Client: Which residue stands out at this site on the Gfa-like protein from Sandaracinus amylolyticus?

Consultant: An arginine on a target loop, offering both a positive charge and a long stem to pack against. Every binding verdict here rests on a predicted interface score, and the structures too are computed, not measured.

Client: The target sequence is: MSASGSSSVHGRGRCLCGAVSYEVRAPMREISFCHCGMCRRVHSYAGAYTTAIADSIVLHDPSGALRWYRSSDEVQRGFCSTCGTMLFWQHDASKVRGVTAGSLEAPTGLRAGMHIHVADKGDWYEIPDDGLERRQGSFA

The starting design, a 71-residue minibinder, is: QQHQEEYAEILEFMLEELKEYLEEYKDDDFLYEEAQQIYQYIQYLKNNGATEEEAEEAIELFIEFLELISQ

Predicted complex (target, then binder):
Amino acid sequence: MSASGSSSVHGRGRCLCGAVSYEVRAPMREISFCHCGMCRRVHSYAGAYTTAIADSIVLHDPSGALRWYRSSDEVQRGFCSTCGTMLFWQHDASKVRGVTAGSLEAPTGLRAGMHIHVADKGDWYEIPDDGLERRQGSFA
Amino acid sequence: QQHQEEYAEILEFMLEELKEYLEEYKDDDFLYEEAQQIYQYIQYLKNNGATEEEAEEAIELFIEFLELISQ
Repeated sequence: MSASGSSSVHGRGRCLCGAVSYEVRAPMREISFCHCGMCRRVHSYAGAYTTAIADSIVLHDPSGALRWYRSSDEVQRGFCSTCGTMLFWQHDASKVRGVTAGSLEAPTGLRAGMHIHVADKGDWYEIPDDGLERRQGSFA
Repeated sequence: QQHQEEYAEILEFMLEELKEYLEEYKDDDFLYEEAQQIYQYIQYLKNNGATEEEAEEAIELFIEFLELISQ
């Protein structure tokens, strides 16, 4: 998907070292904080993600540093192999790609919207009283 | 000009269908996220004026979603 006729950059992001950068050319949703076990292991707290139509994400990776780790039968997670920054989440059958909030350059124009999978949160922290919706699973 | 009105009608139809799918699949993380992003994208296109190429891409995304839920 190319938004050539009316496309605009809705966000820009990069890994810590700058070897991988990207532009998002379609709207992104509010940030979710995912407290599932896999996100806790990958991100050391919660996974903070937005999403966009996958084809709207224009990648710049001249050194070929972006690598994909298959975290389940259907899901891959994209990261910079040079600096370790987690960037993307992708289900094989999906036309939608997750983008880590921390890799987006400010100003993002986004706000935090919810906590998901709170039933699986780590036992070493409490979710702050931030007024956000809390879901035991994802969107139920 | 007539084609723009036809695209606007098709986009609106897809938005109405996706509203129903969002409710139907609210307990399915994967399908809900897919439907929500397609809905958000189509709504953006409707609000900003879609090119023919963009409208056709939106239709393709919608059809692919229908194929996905038929599995």

How do they meet?

Consultant: That arginine, Arg29, forms a salt bridge with binder Glu33. The binder's second helix supplies most contacts, lying across target Thr51, Ala52, Ile53 and Val96, while its third helix reaches target Lys95. Each variant is compared with the incumbent, the best design so far.

Client: What happens with E34T and Q36K, both in the second helix?

Consultant: The predicted effect is strongly negative. Originally Glu34 hydrogen-bonds to target Ser94 and the Lys95 backbone, while Gln36 grazes Arg29. The variant has no reliable pose, so its contacts cannot separate the two replacements.

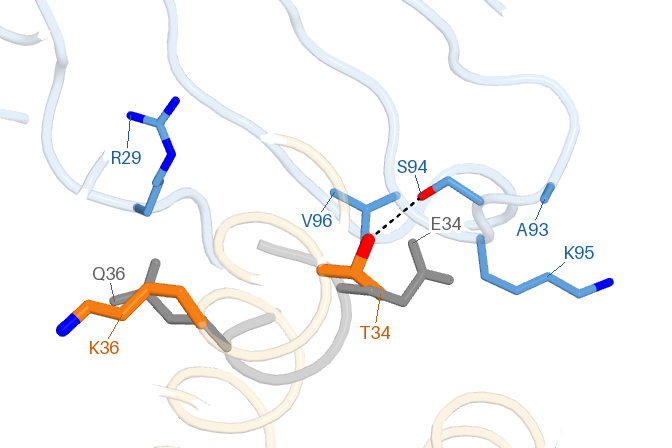
E34T and Q36K near target Arg29, Ser94 and Lys95, with old side chains gray, new ones orange and target residues blue. Only one of the repeated predictions is pictured each time, with dashes for its possible hydrogen bonds; the text goes by what most predictions agree on, which may be fewer bonds.

Client: And E16D, in the first helix?

Consultant: It is predicted to be harmless, but no gain. Neither acid makes lasting contact with the target. Elsewhere, binder Glu64 loses its salt bridge to target Lys95, apparently at little cost.

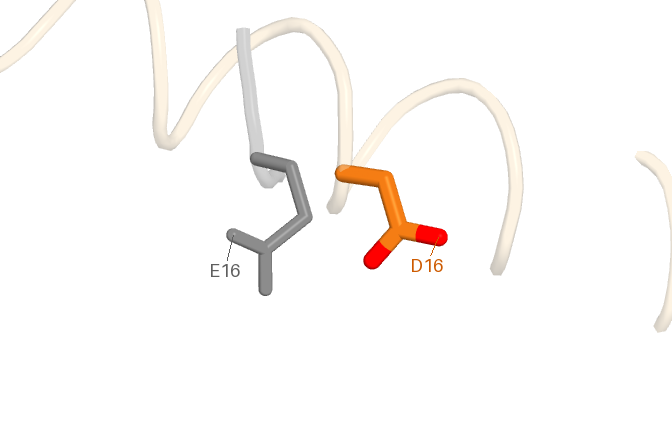
E16D, with no target residue near enough to draw.

Client: What about Q36K alone?

Consultant: The calculation disfavors it. Glutamine only brushes target Arg29, and with lysine the pose becomes uncertain. Repulsion between neighboring positive charges is a plausible cause.

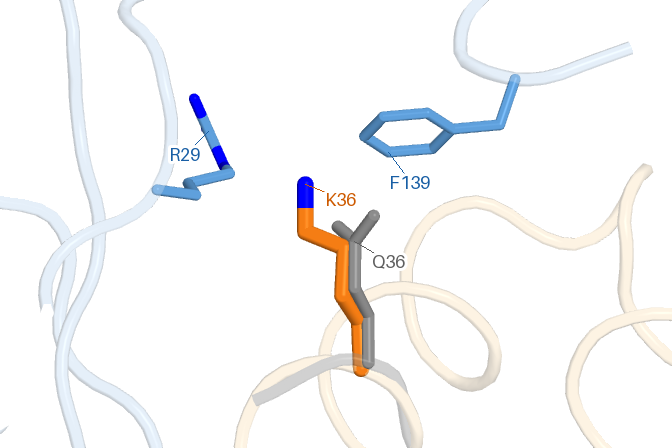
Q36K laid onto the earlier design's pose, near target Arg29 and Phe139.

Client: Suppose we combine Q1N at the binder's tip, Q37T in the second helix and F65L in the third?

Consultant: That is predicted to be advantageous and becomes the incumbent. Positions 1 and 65 have no steady target contact before or after. Thr37 gives up glutamine's hydrogen bond to the target Thr51 backbone, but still hydrogen-bonds to that residue and packs against Thr51, Ala52 and Val96. A compact side chain may fit well on these strands, though no replacement is isolated.

The pose also shifts. Binder Asp29 gains packing with target Ile116 and a salt bridge to Arg135, which also forms a backbone hydrogen bond with binder Lys26. Meanwhile binder Phe30 leaves target Ala93 and Ser94, and Glu33 loses its hydrogen bond to Thr51.

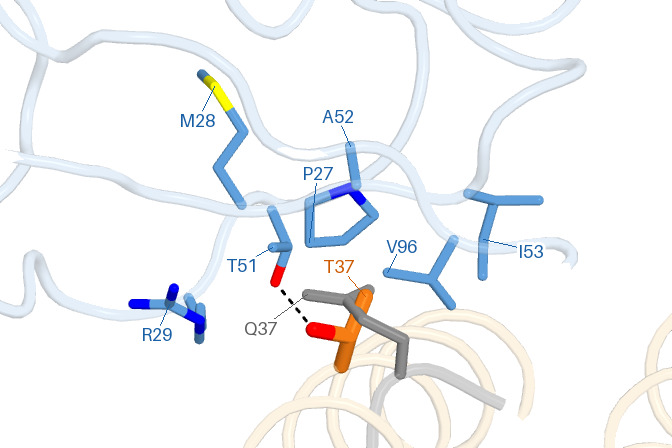
Q37T among target Thr51, Ala52, Ile53 and Val96.

Client: How do D28T, in the loop before the second helix, and Y32R and E33P, within that helix, fare?

Consultant: They are predicted to be severely damaging. Tyr32 rests against target Met114, whereas arginine there puts a positive charge beside target Arg135. Pro33 still touches Arg29 but loses glutamate's salt bridge, its Met114 contact and its hydrogen bond to target Ser32. Proline may also distort the helix. Position 28 is marginal either way.

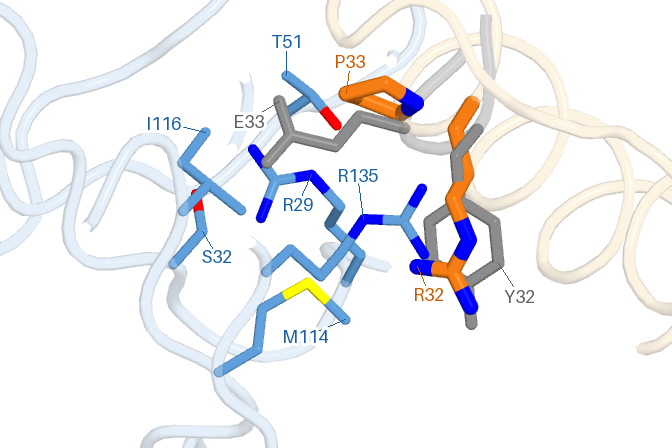
E33P and Y32R near target Arg29, Ser32, Met114 and Arg135.

Client: What of E33M with E34D?

Consultant: The pair is predicted to be tolerated, and the incumbent stays. Asp34 preserves glutamate's hydrogen bond to target Ser94 and its packing with Val96. Met33 forfeits the salt bridge and the Ser32 bond, but lies against target Arg29 and Ile116. Hydrophobic packing may compensate for the lost polar contacts.

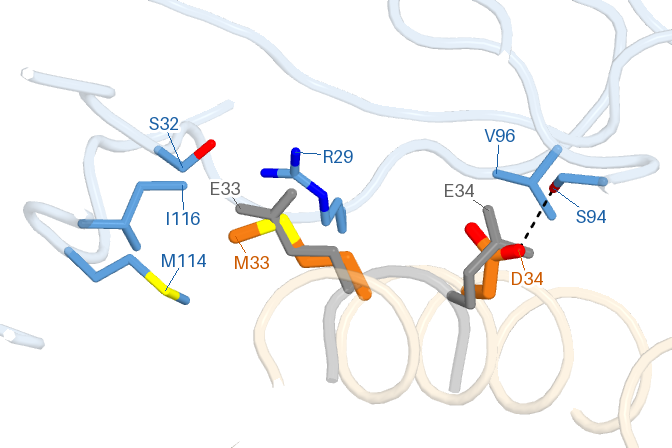
E33M and E34D beside target Arg29, Ser94, Val96 and Ile116.

Client: And D27Y in the loop, D29E in the second helix and L61F in the third?

Consultant: This variant is far inferior by the score. In the incumbent, Asp27 skims the target, Asp29 pairs with target Arg135, and Leu61 nestles against target Ile53 and Lys95. All three replacements add bulk, so crowding is possible, but no trustworthy pose emerges to show it.

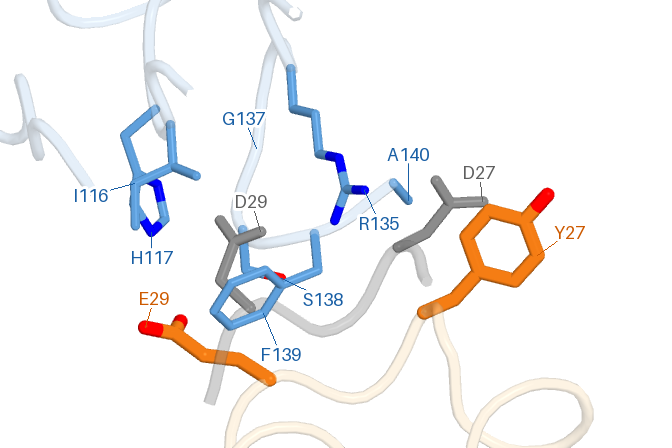
D29E and D27Y near target Ile116, Arg135, Gly137 and Ser138.

Client: What does E34R do by itself?

Consultant: The calculation strongly disfavors it. Glutamate engages target Ser94 and Val96, while arginine leaves the binder without a dependable placement. A longer, positive side chain probably suits neither the Ser94 hydrogen bond nor the neighboring Lys95.

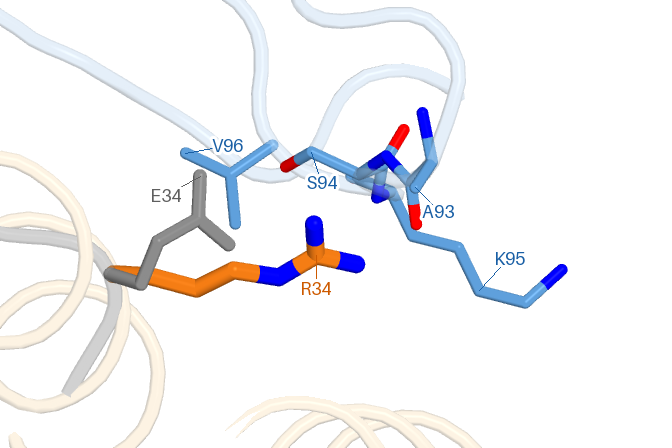
E34R laid onto the earlier design's pose, beside target Ser94, Lys95 and Val96.

Client: How about E34P and Y41F, both in the second helix?

Consultant: They are predicted to be very harmful. Proline cannot reproduce Glu34's side-chain bond to target Ser94 and may kink the helix. Tyr41 lies against target Ala26 and Ile53, and phenylalanine removes only its hydroxyl. I suspect the proline, but the pose is unresolved and neither change is isolated.

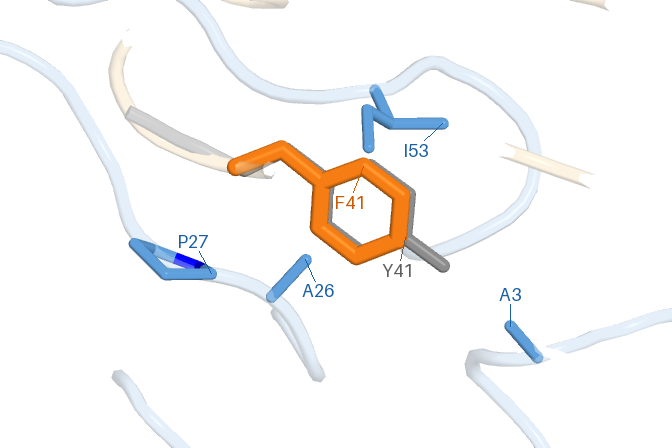
Y41F near target Ala26, Pro27 and Ile53.

Client: What comes of K26Q, in the loop, with E33D?

Consultant: The predicted effect is negative. Gln26 retains the backbone hydrogen bond with target Arg135. Asp33 keeps the Arg29 salt bridge but no longer reaches target Met114 or Ser32, and binder Phe30 trades target Trp89 for Ser94. Charge alone seems insufficient at position 33, where length may matter too.

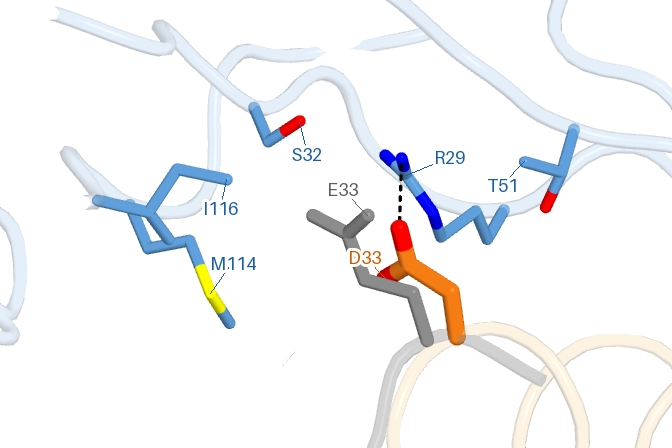
E33D near target Arg29, Ser32 and Met114.

Client: And K26M and E33R, with E64F in the third helix?

Consultant: By the score, that variant is inferior. Arg33 packs against target Thr51 and Trp89, but sets a like charge beside Arg29, where glutamate forms a salt bridge. Met26 moves its backbone bond from target Arg135 to Ala140, and binder Asp29 loses both Ile116 and Arg135. Phe64 leans on target Lys95 as glutamate does. The charge reversal is a likely contributor.

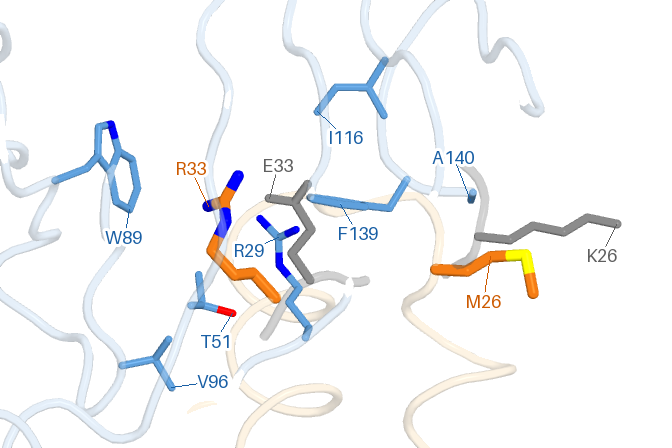
E33R and K26M with target Arg29, Thr51, Trp89 and Ala140.

Client: What about Q36Y with L61I?

Consultant: These are predicted to be damaging. Tyr36 packs against target Arg29, like the incumbent's glutamine, and Ile61 keeps leucine's partners, Ile53 and Lys95. The local contacts don't explain the decline, although binder Tyr32 and Glu33 both lose touch with target Met114.

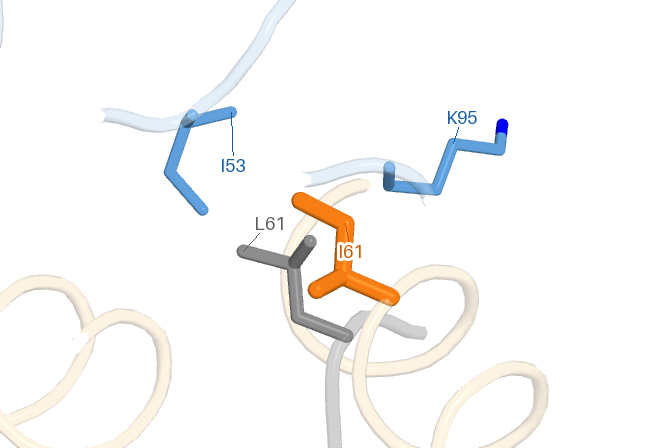
L61I beside target Ile53 and Lys95.

Client: How does M14L, in the first helix, do alongside E64D?

Consultant: The calculation favors the pair, and both carry forward into a new incumbent. Position 14 stays clear of the target. The outgoing Glu64 merely packs against target Lys95, while Asp64 adds a salt bridge, perhaps because the shorter acid places its charge better. Binder Glu57 also ceases to sit near the like-charged target Asp55. Leu14 could contribute through the fold.

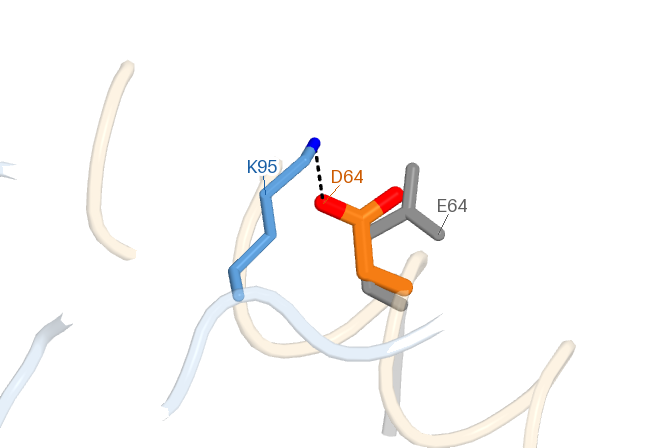
E64D next to target Lys95.

Client: What if we reverse a charge with K26E?

Consultant: The predicted effect is neutral, so Lys26 stays. The hydrogen bond with target Arg135 survives, and binder Asp29 gains one to the target His117 backbone. Since the Arg135 bond involves backbone, side-chain charge may matter little here.

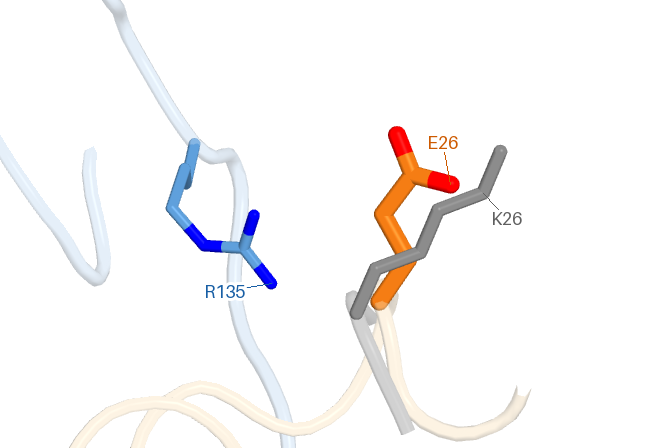
K26E beside target Arg135.

Client: And D28E together with L61D?

Consultant: They are heavily disfavored by the calculation. Asp28 only skirts target Arg135 and Ser138, whereas Leu61 covers Ile53 and touches Lys95. No credible pose remains, but putting a charge against hydrophobic Ile53 is the likelier problem.

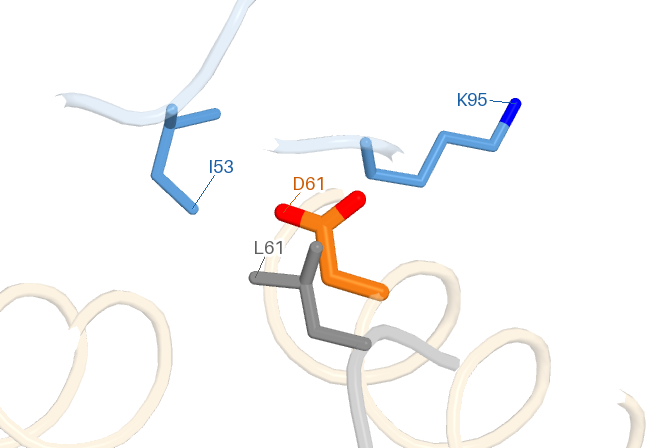
L61D near target Ile53 and Lys95.

Client: What follows from D29G, I38F and D64E?

Consultant: The predicted effect is sharply negative. Gly29 loses aspartate's contacts with target Ile116 and Arg135, and its flexibility may loosen the start of the second helix. Further along, Phe38 keeps isoleucine's contact with target Val96 and adds Ile53. Glu64 drops the Lys95 salt bridge. Any of the three could contribute.

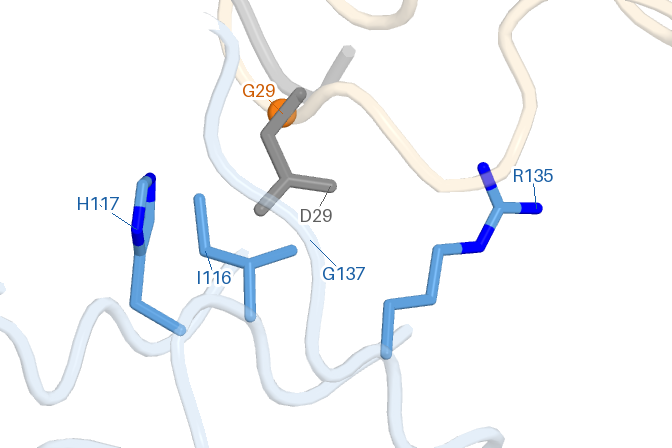
D29G near target Ile116, His117 and Arg135.

Client: What about E57A, in the third helix?

Consultant: It is predicted to be tolerated without benefit, leaving the incumbent in place. Glutamate scarcely reaches target Met1 and alanine makes no lasting contact, so there seems little to lose.

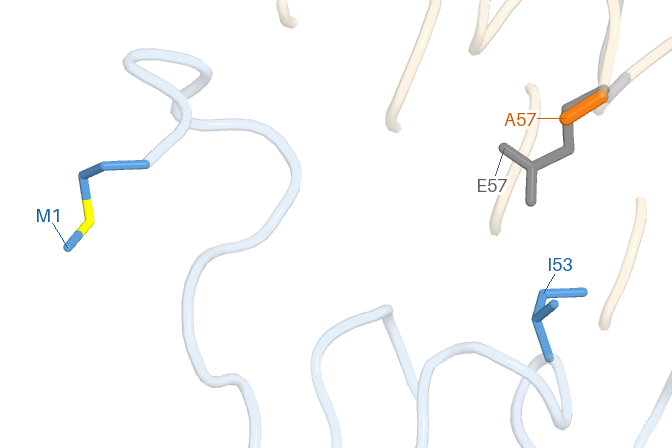
E57A near target Met1 and Ile53.

Client: And D29P?

Consultant: This variant is superior by the score and becomes the incumbent. Proline surrenders the salt bridge to target Arg135, but keeps the Ile116 contact and adds His117 and Gly137. Binder Lys26 now packs against Arg135, while Glu33 loses Met114. Proline often suits a helix's first turn, so its ring probably supplies both rigidity and packing that glycine lacks.

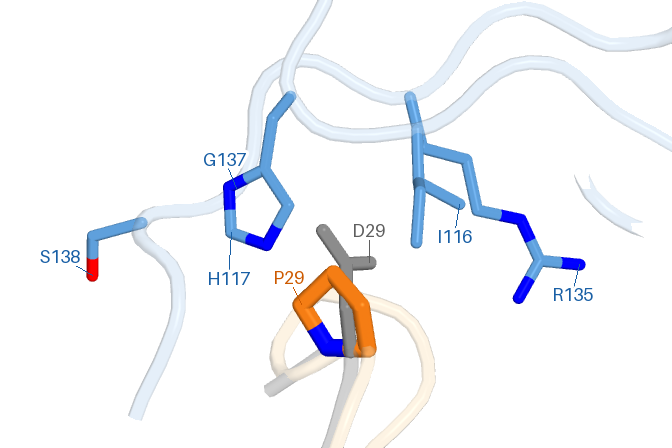
D29P against target Ile116, His117 and Gly137, with Arg135 nearby.

Client: Which design is best overall?

Consultant: That one, carrying Q1N, M14L, D29P, Q37T, E64D and F65L. It is far superior to the start by the score, with a confidently predicted interface.

Its sequence is: NQHQEEYAEILEFLLEELKEYLEEYKDDPFLYEEAQTIYQYIQYLKNNGATEEEAEEAIELFIDLLELISQ

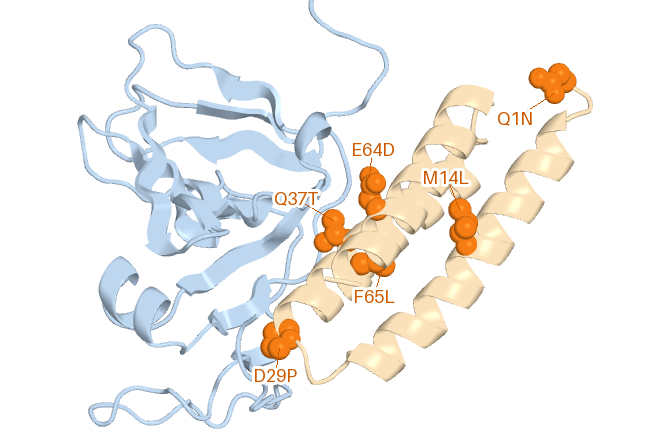
The final complex, with the target pale blue, the binder pale orange and side chains that differ from the start as orange spheres.

Client: So what does this target want from a binder?

Consultant: The predictions favor a closely packed second helix. It starts with Pro29 against target Ile116, His117 and Gly137, then presents aromatic side chains: Phe30 to Trp89 and His91, Tyr32 to Met114 and Arg135, Tyr41 to Ala26 and Ile53, and Tyr44 to His10 and Pro27. In the middle, compact Thr37 hydrogen-bonds to target Thr51, and both it and Ile38 rest on Val96.

Binder position 33 appears to need a long side chain beside target Arg29, either glutamate or possibly methionine, and position 34 an acid that bonds to Ser94. From the third helix, the predictions favor Leu61 against target Ile53 and Asp64 paired with Lys95.

They disfavor positive charge at binder positions 34 and 36. On weaker evidence from combined replacements, they also argue against arginine at 32 or 33, proline at 33 or 34, glycine at 29, and replacing the leucine at 61.